Redesigning a minibinder against the N-acetyltransferase YoaA

The target was YoaA, an N-acetyltransferase from the Bacteroidota/Chlorobiota group: MNFIPFPNLQTDRLLLRQLKKEDANSILFLRSDAIVNKYVKRPKTDTVQDAIDFINKINNGIIEHDWIFWGITINGNPDLIGTICLWNFSEDQKIAEIGYDLHPEFHKKGIMNEALNSILNYGYKSLNLEIVEAYTHKNNEASKNLLFNNGFHLIEHKIDKDNLDNIIFALELF

The starting design was a minibinder of 67 residues: MSEDERRRRFEEARDILAGDPRSNSFRSAEADEELRAYLRRRRESGEARLSLREQDAKREGLPVRRR

In silico complex, binder last:
Amino acid sequence: MNFIPFPNLQTDRLLLRQLKKEDANSILFLRSDAIVNKYVKRPKTDTVQDAIDFINKINNGIIEHDWIFWGITINGNPDLIGTICLWNFSEDQKIAEIGYDLHPEFHKKGIMNEALNSILNYGYKSLNLEIVEAYTHKNNEASKNLLFNNGFHLIEHKIDKDNLDNIIFALELF
Amino acid sequence: MSEDERRRRFEEARDILAGDPRSNSFRSAEADEELRAYLRRRRESGEARLSLREQDAKREGLPVRRR
């Protein structure tokens, strides 16, 4: 996999772009807000410097081919409203996992659905992915609905042993 | 890359990314093969690509439209 130059993605409403230092306040919000993090098991990001450190680690991981990670913006507005990524690639690089966050102000407007469709198309056409997995908290109805509406289905027998509250979905991209 | 190195890199990535919807457990090559077999069986049975609404309707005995 090669992410150079960074693969910006454009939709009707959205620009998916690389994170930059100027996103630090938005990253701080996304990684500390109680609503965004209701169903997550992670330490809160406490400071702007913590958010800058996160942005640097994310951009280094893109260089190392550990993931591809986009910030989500509305066209014409540079403010970051969410994130979406492909990571956890299989040995043959045909299976990946998605991860995503969205500022609560932008929920229920079809924005994450639009972003998800864009990265699924990128994964199929540019990365030659065959399968995408998604892990989500079993009580996160919004996330489950997003996944089901995009053709994902529950893998009932698979367990996230280190987080029993998660359930696993998958989608074939062919 | 060895499985041990893949596990170490997964654990580092997980700790950096941390959060919903993200896995907490390493995905082994064996688990990948099980997933592929499961999805192949679903595709061959004709149940692949059912939406949430279609899956719910099927469980409740209501009509299901297929693509």

The binder's first helix lay against an aromatic patch formed by YoaA's Trp67, Phe69 and Trp87. The loop that followed ran past target residues Val40, Glu97 and Asp160, and the second helix covered target Ile95, Ile131 and Ile155, which had acidic residues around them.

All structures and outcomes here were computed, and none was checked by experiment. Each step applied one or more replacements to the best design so far, called the reference.

Step 1. D20P/P21Y/R22E was predicted to be harmful. In the binder's loop, Asp20 had hydrogen-bonded to target Thr136, His137 and Asn140, whereas proline only grazed target Val40. Tyr21 kept just Gly99 of the old proline's target partners, and Glu22 found no lasting contact. The damage could not be assigned to any single replacement.

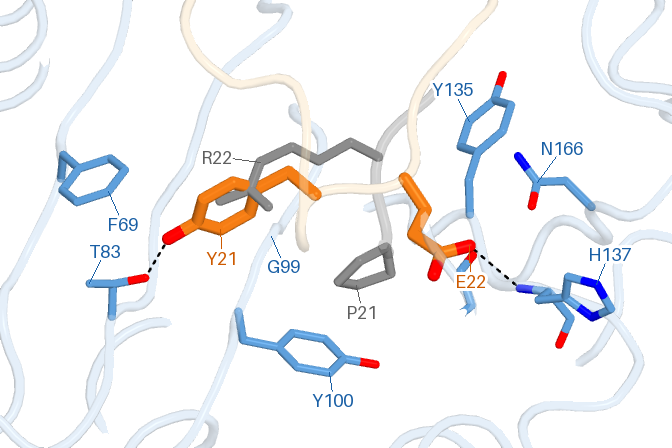
R22E and P21Y near target Gly99, Tyr100 and Asn166, with old side chains in gray, new ones in orange and target residues in blue. These views use one predicted model apiece and draw its polar contacts as dashes; only those that persist from model to model count as bonds in the text.

Step 2. I16M, in the first helix, was predicted to destabilize the complex. Methionine kept isoleucine's contacts with target Arg31, Lys57 and Trp67 and also reached Phe54. However, the binder shifted, and its Arg9 and Leu17 lost hydrogen bonds, which may have outweighed the extra packing.

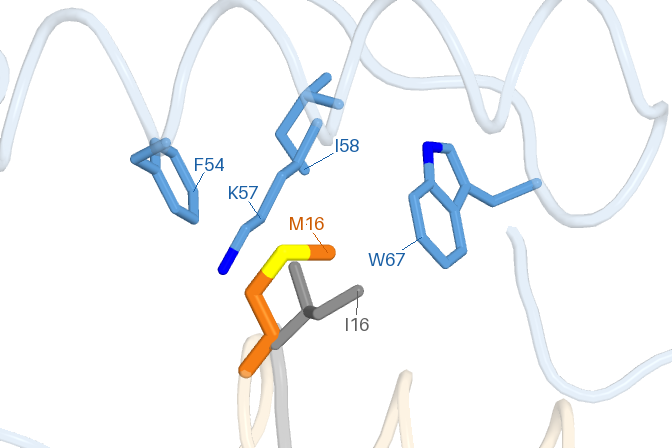
I16M beside target Phe54, Lys57 and Trp67.

Step 3. F10M, in the same helix, was predicted to be harmful. Phenylalanine had rested against target Trp87 and Asn88, while methionine merely brushed Asn88, and the binder moved. A flexible chain was probably a poor substitute for a flat ring beside the tryptophan.

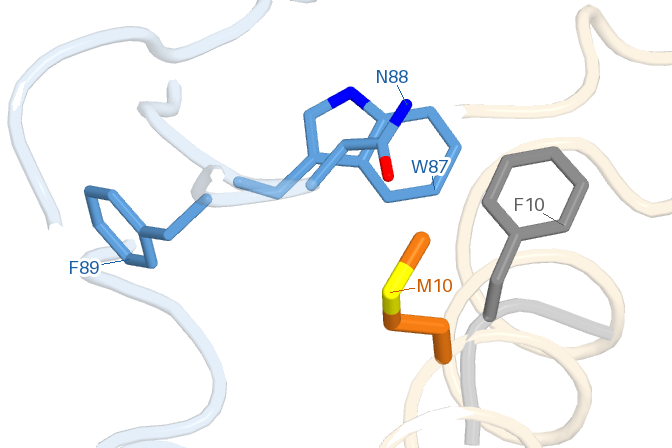
F10M beside target Trp87, Asn88 and Phe89.

Step 4. L39K was predicted to destabilize the complex severely. Leu39, in the binder's second helix, had nestled among target Ile131, His153, Ala170 and Glu172. The variant could not be placed reliably, so the cost of putting a charge in that packed spot remains only a plausible explanation.

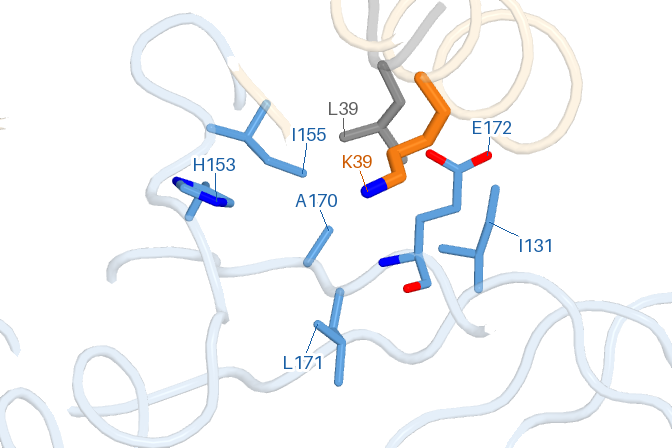
L39K with target Ile131, His153, Ala170 and Glu172.

Step 5. P21Q/N24Y/L35I was harmful in the prediction. In the loop, Gln21 lost proline's packing against target Gly99, Tyr100 and Thr136, and Tyr24 lost a backbone hydrogen bond to target Asp160. Ile35 still reached target Ile155 as the binder shifted, which suggested, without proving, that the trouble lay in the loop.

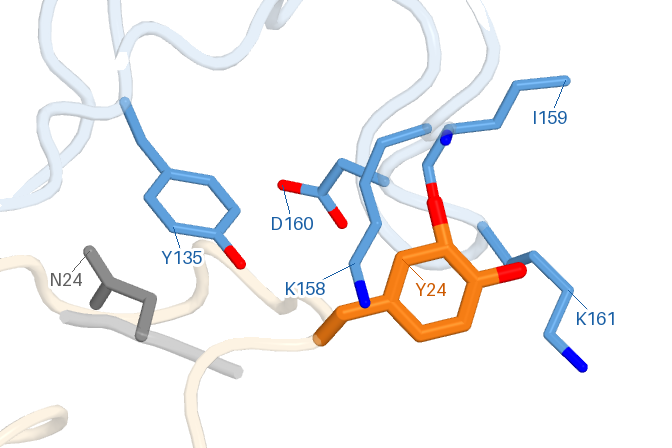
N24Y near target Ile159, Asp160 and Lys161, with the old binder laid onto the new pose.

Step 6. P21T was predicted to stabilize the complex and became the reference. The binder settled differently: Thr21 left proline's partners to lean on target Val40 and hydrogen-bond with the backbone of target Lys41, while its own backbone bonded to target Asn163 and Asn166. Binder Asp20 also gained a backbone bond to Lys41. Threonine's hydroxyl and less constrained backbone probably allowed this arrangement.

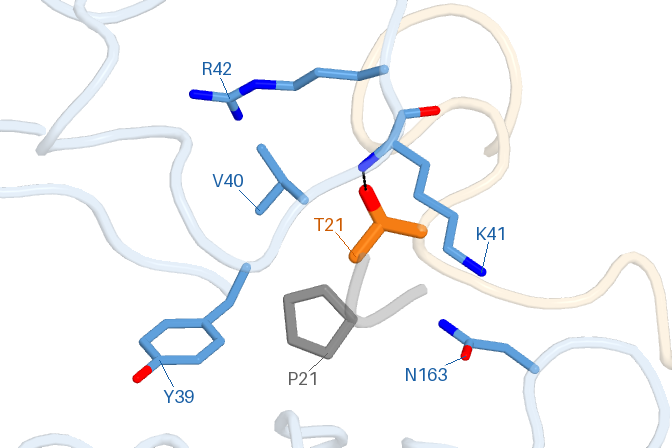
P21T near target Val40, Lys41 and Asn163, with the old binder superimposed on the new pose.

Step 7. D20R/T21R/L52Y was predicted to be harmful. Neither new arginine held on to YoaA, so the loop's bonds to target Lys41 disappeared, and binder Arg22 lost its salt bridge to target Glu97. In the third helix, Tyr52 hydrogen-bonded to target Asn121 and Glu172, apparently too little to compensate.

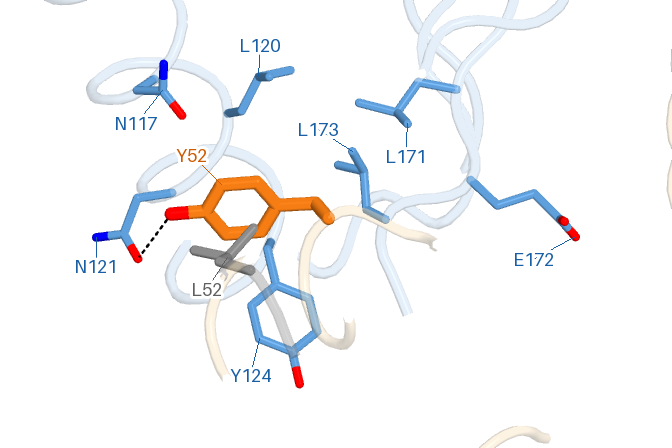
L52Y among target Leu120, Asn121, Tyr124 and Leu173, with the old binder laid onto the new pose.

Step 8. A18M was predicted to be harmless but brought no gain, and it was not kept. At the end of the first helix, alanine had only skimmed target Lys41 and Arg42. The longer methionine reached target Trp87, a chemically sensible contact that made little difference alone.

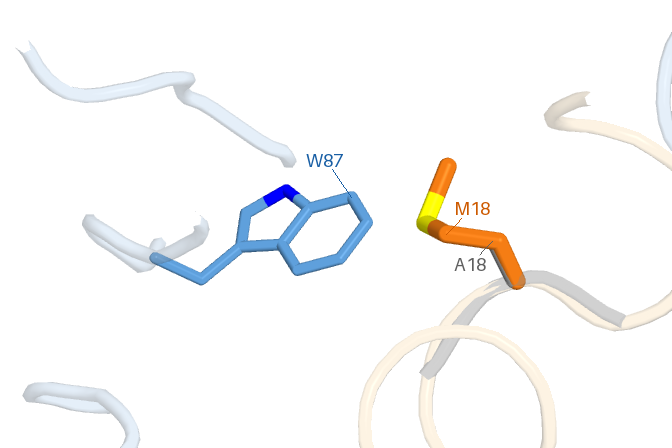
A18M beside target Trp87.

Step 9. T21R/R22S/Y38I was predicted to destabilize the complex. Arg21 stayed against target Val40 but lacked threonine's bond to Lys41. Ser22 still touched target Trp87, yet gave up arginine's salt bridge to Glu97 and hydrogen bond to Tyr135. In the second helix, Ile38 retained target Ile155 and lost His157. Any of these losses could have contributed.

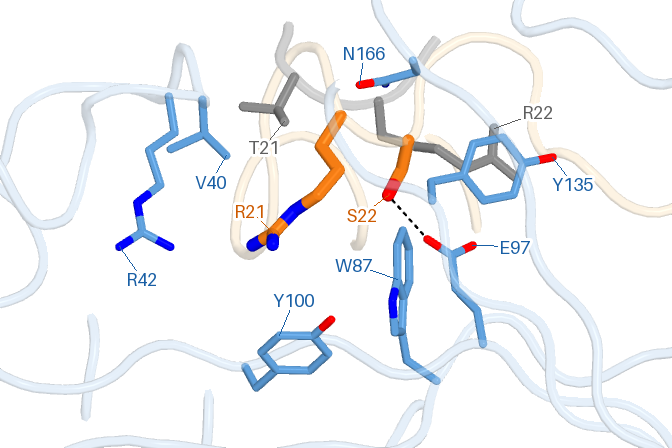
T21R and R22S near target Val40, Trp87, Glu97 and Tyr135.

Step 10. S23N/L39R/L50I was predicted to be very harmful. Asn23 lost serine's hydrogen bonds to target Asp160, and the binder shifted, pulling its Asp20 off target Lys41. Arg39 kept leucine's packing and even added a salt bridge to target Glu130, while binder position 50 had little contact either way. Both positive residues tried at position 39 accompanied large setbacks, though arginine's share was not isolated.

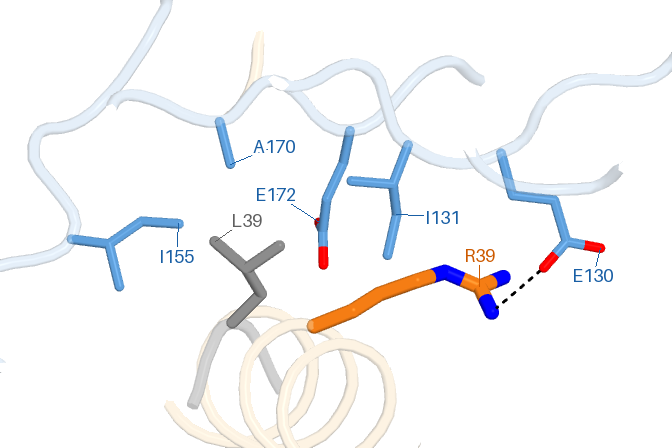
L39R beside target Glu130, Ile131 and Glu172.

Step 11. With L35A, the complex was predicted to be destabilized. Leucine had stretched from the second helix to target Glu133 and Ile155, whereas alanine scarcely reached Glu133. A methyl group was probably too small to fill the space.

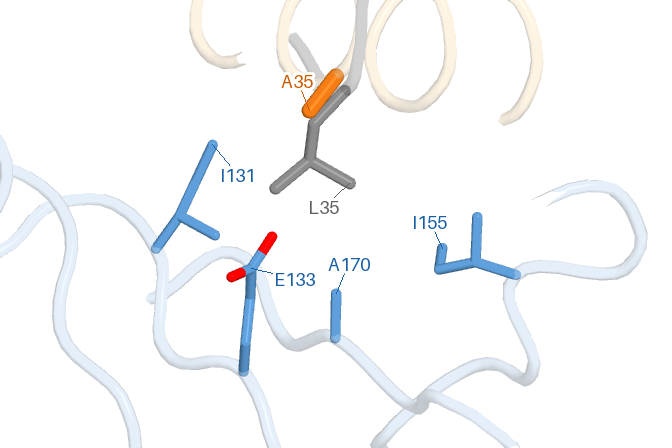
L35A near target Ile131, Glu133 and Ile155.

Step 12. A18M/D32A/Q55T was predicted to be helpful, and all three replacements entered the reference. Met18 lay against target Trp87, Ala32 largely withdrew from target Ile95, and Thr55 lost glutamine's contact with target Leu154. Binder Leu35 meanwhile traded target Ile155 for Ile95. Since A18M alone had been neutral, the gain seemed to need at least one of its companions. Removing binder Asp32's charge near an acidic surface was one possible reason.

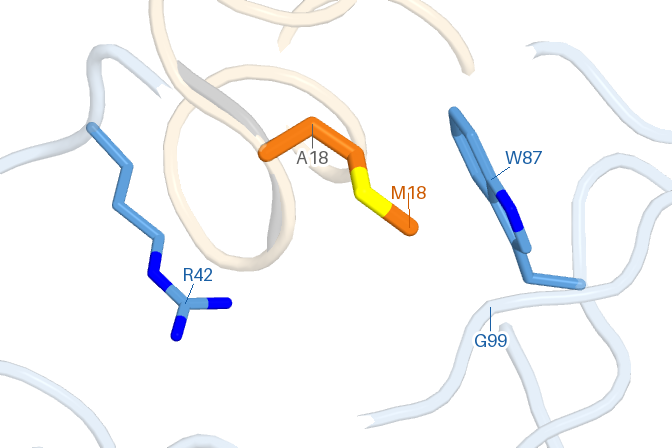
A18M with target Arg42, Trp87 and Gly99.

Step 13. S25E was predicted to be harmless, and the reference stayed as it was. Serine had lightly touched target Asp160 and Lys161, and glutamate was just as loosely placed by Ile159 and Lys161. This loop position appeared to bear little load.

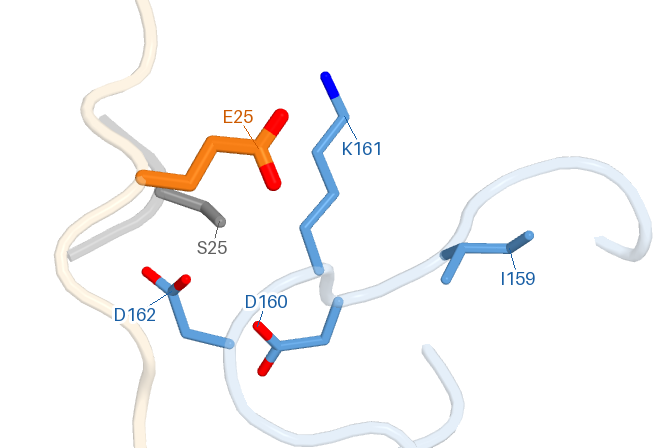
S25E near target Ile159, Asp160 and Lys161.

Step 14. D20E left predicted stability about the same and was not carried forward. Both acids rested on target Lys41 and bonded to it backbone to backbone, an interaction that need not depend on side-chain length.

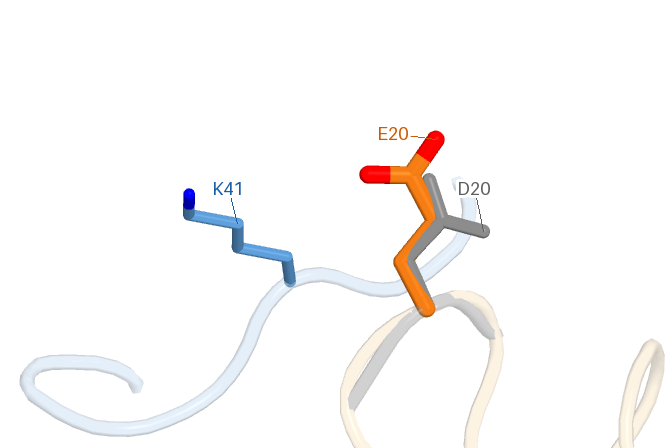
D20E beside target Lys41.

Step 15. L17E/L35H/Y38H was predicted to destabilize the complex greatly. Binder Leu17 had sat on the aromatic patch, Leu35 against target Ile95, Ile131 and Glu133, and Tyr38 against target Ile155 and His157. No trustworthy binding arrangement emerged for the variant. Charged or polar groups may have undermined the hydrophobic packing of both helices at once.

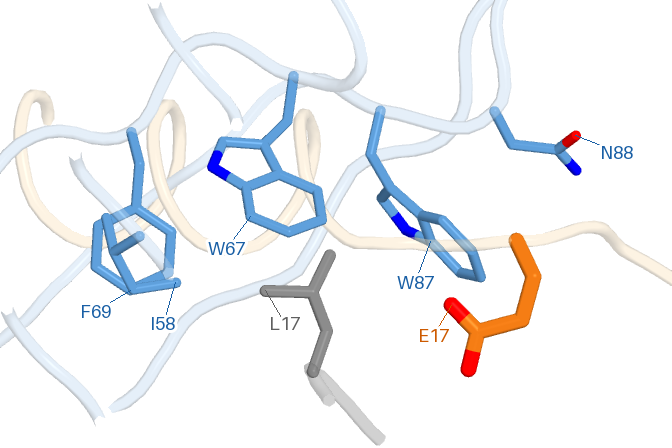
L17E near target Trp67, Phe69 and Trp87, with the variant laid onto the earlier design's pose.

Step 16. S25E/R49G/T55Q was predicted to be helpful and became the reference. Glu25 remained peripheral, and binder position 49 had no stable contact before or after. The restored Gln55 hydrogen-bonded to the backbone of target Asn150. Binder Ser51 also engaged target Glu172 and Phe174, and binder Arg42 bonded to target His153. Glycine may have let the loop before the third helix settle, but its effect could not be separated from the others.

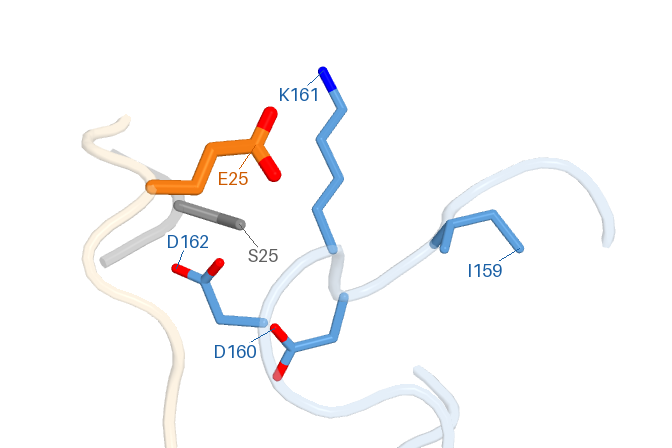
S25E alongside target Ile159, Lys161 and Asp162.

The best design came from step 16. It carried A18M/P21T/S25E/D32A/R49G and was predicted to form a far better complex than the start, with a confidently modelled interface: MSEDERRRRFEEARDILMGDTRSNEFRSAEAAEELRAYLRRRRESGEAGLSLREQDAKREGLPVRRR

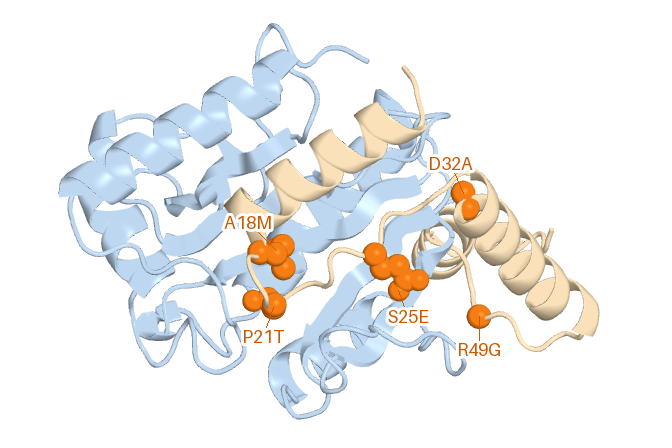
The whole final complex, with the target in pale blue, the binder in pale orange and side chains that differ from the start as orange spheres.

Taken together, the predictions favored hydrophobic side chains where the binder's first two helices met YoaA. In the first, that meant an aromatic Phe10 against target Trp87, a branched Ile16 by target Trp67, and Leu17 on the aromatic patch. In the second, it meant Leu35, Tyr38 and Leu39 over the target's isoleucines, with binder Arg36 and Arg43 pairing with nearby acids. The evidence for Leu17 and Tyr38 came only from contacts and combined replacements.

In the binder's loop, the predictions favored the small, hydrogen-bonding Thr21 beside target Lys41, with Arg22 paired to target Glu97 and Ser23 bonded to target Asp160. Binder positions 20 and 25 tolerated glutamate, and binder residues 51 to 53 held the target's C-terminal end, often through backbone bonds. The changes to avoid were methionine at binder position 10 or 16, alanine at 35, charge at 39 and probably at 17, and combinations that put bulkier residues at 21 while sacrificing the loop's hydrogen bonds.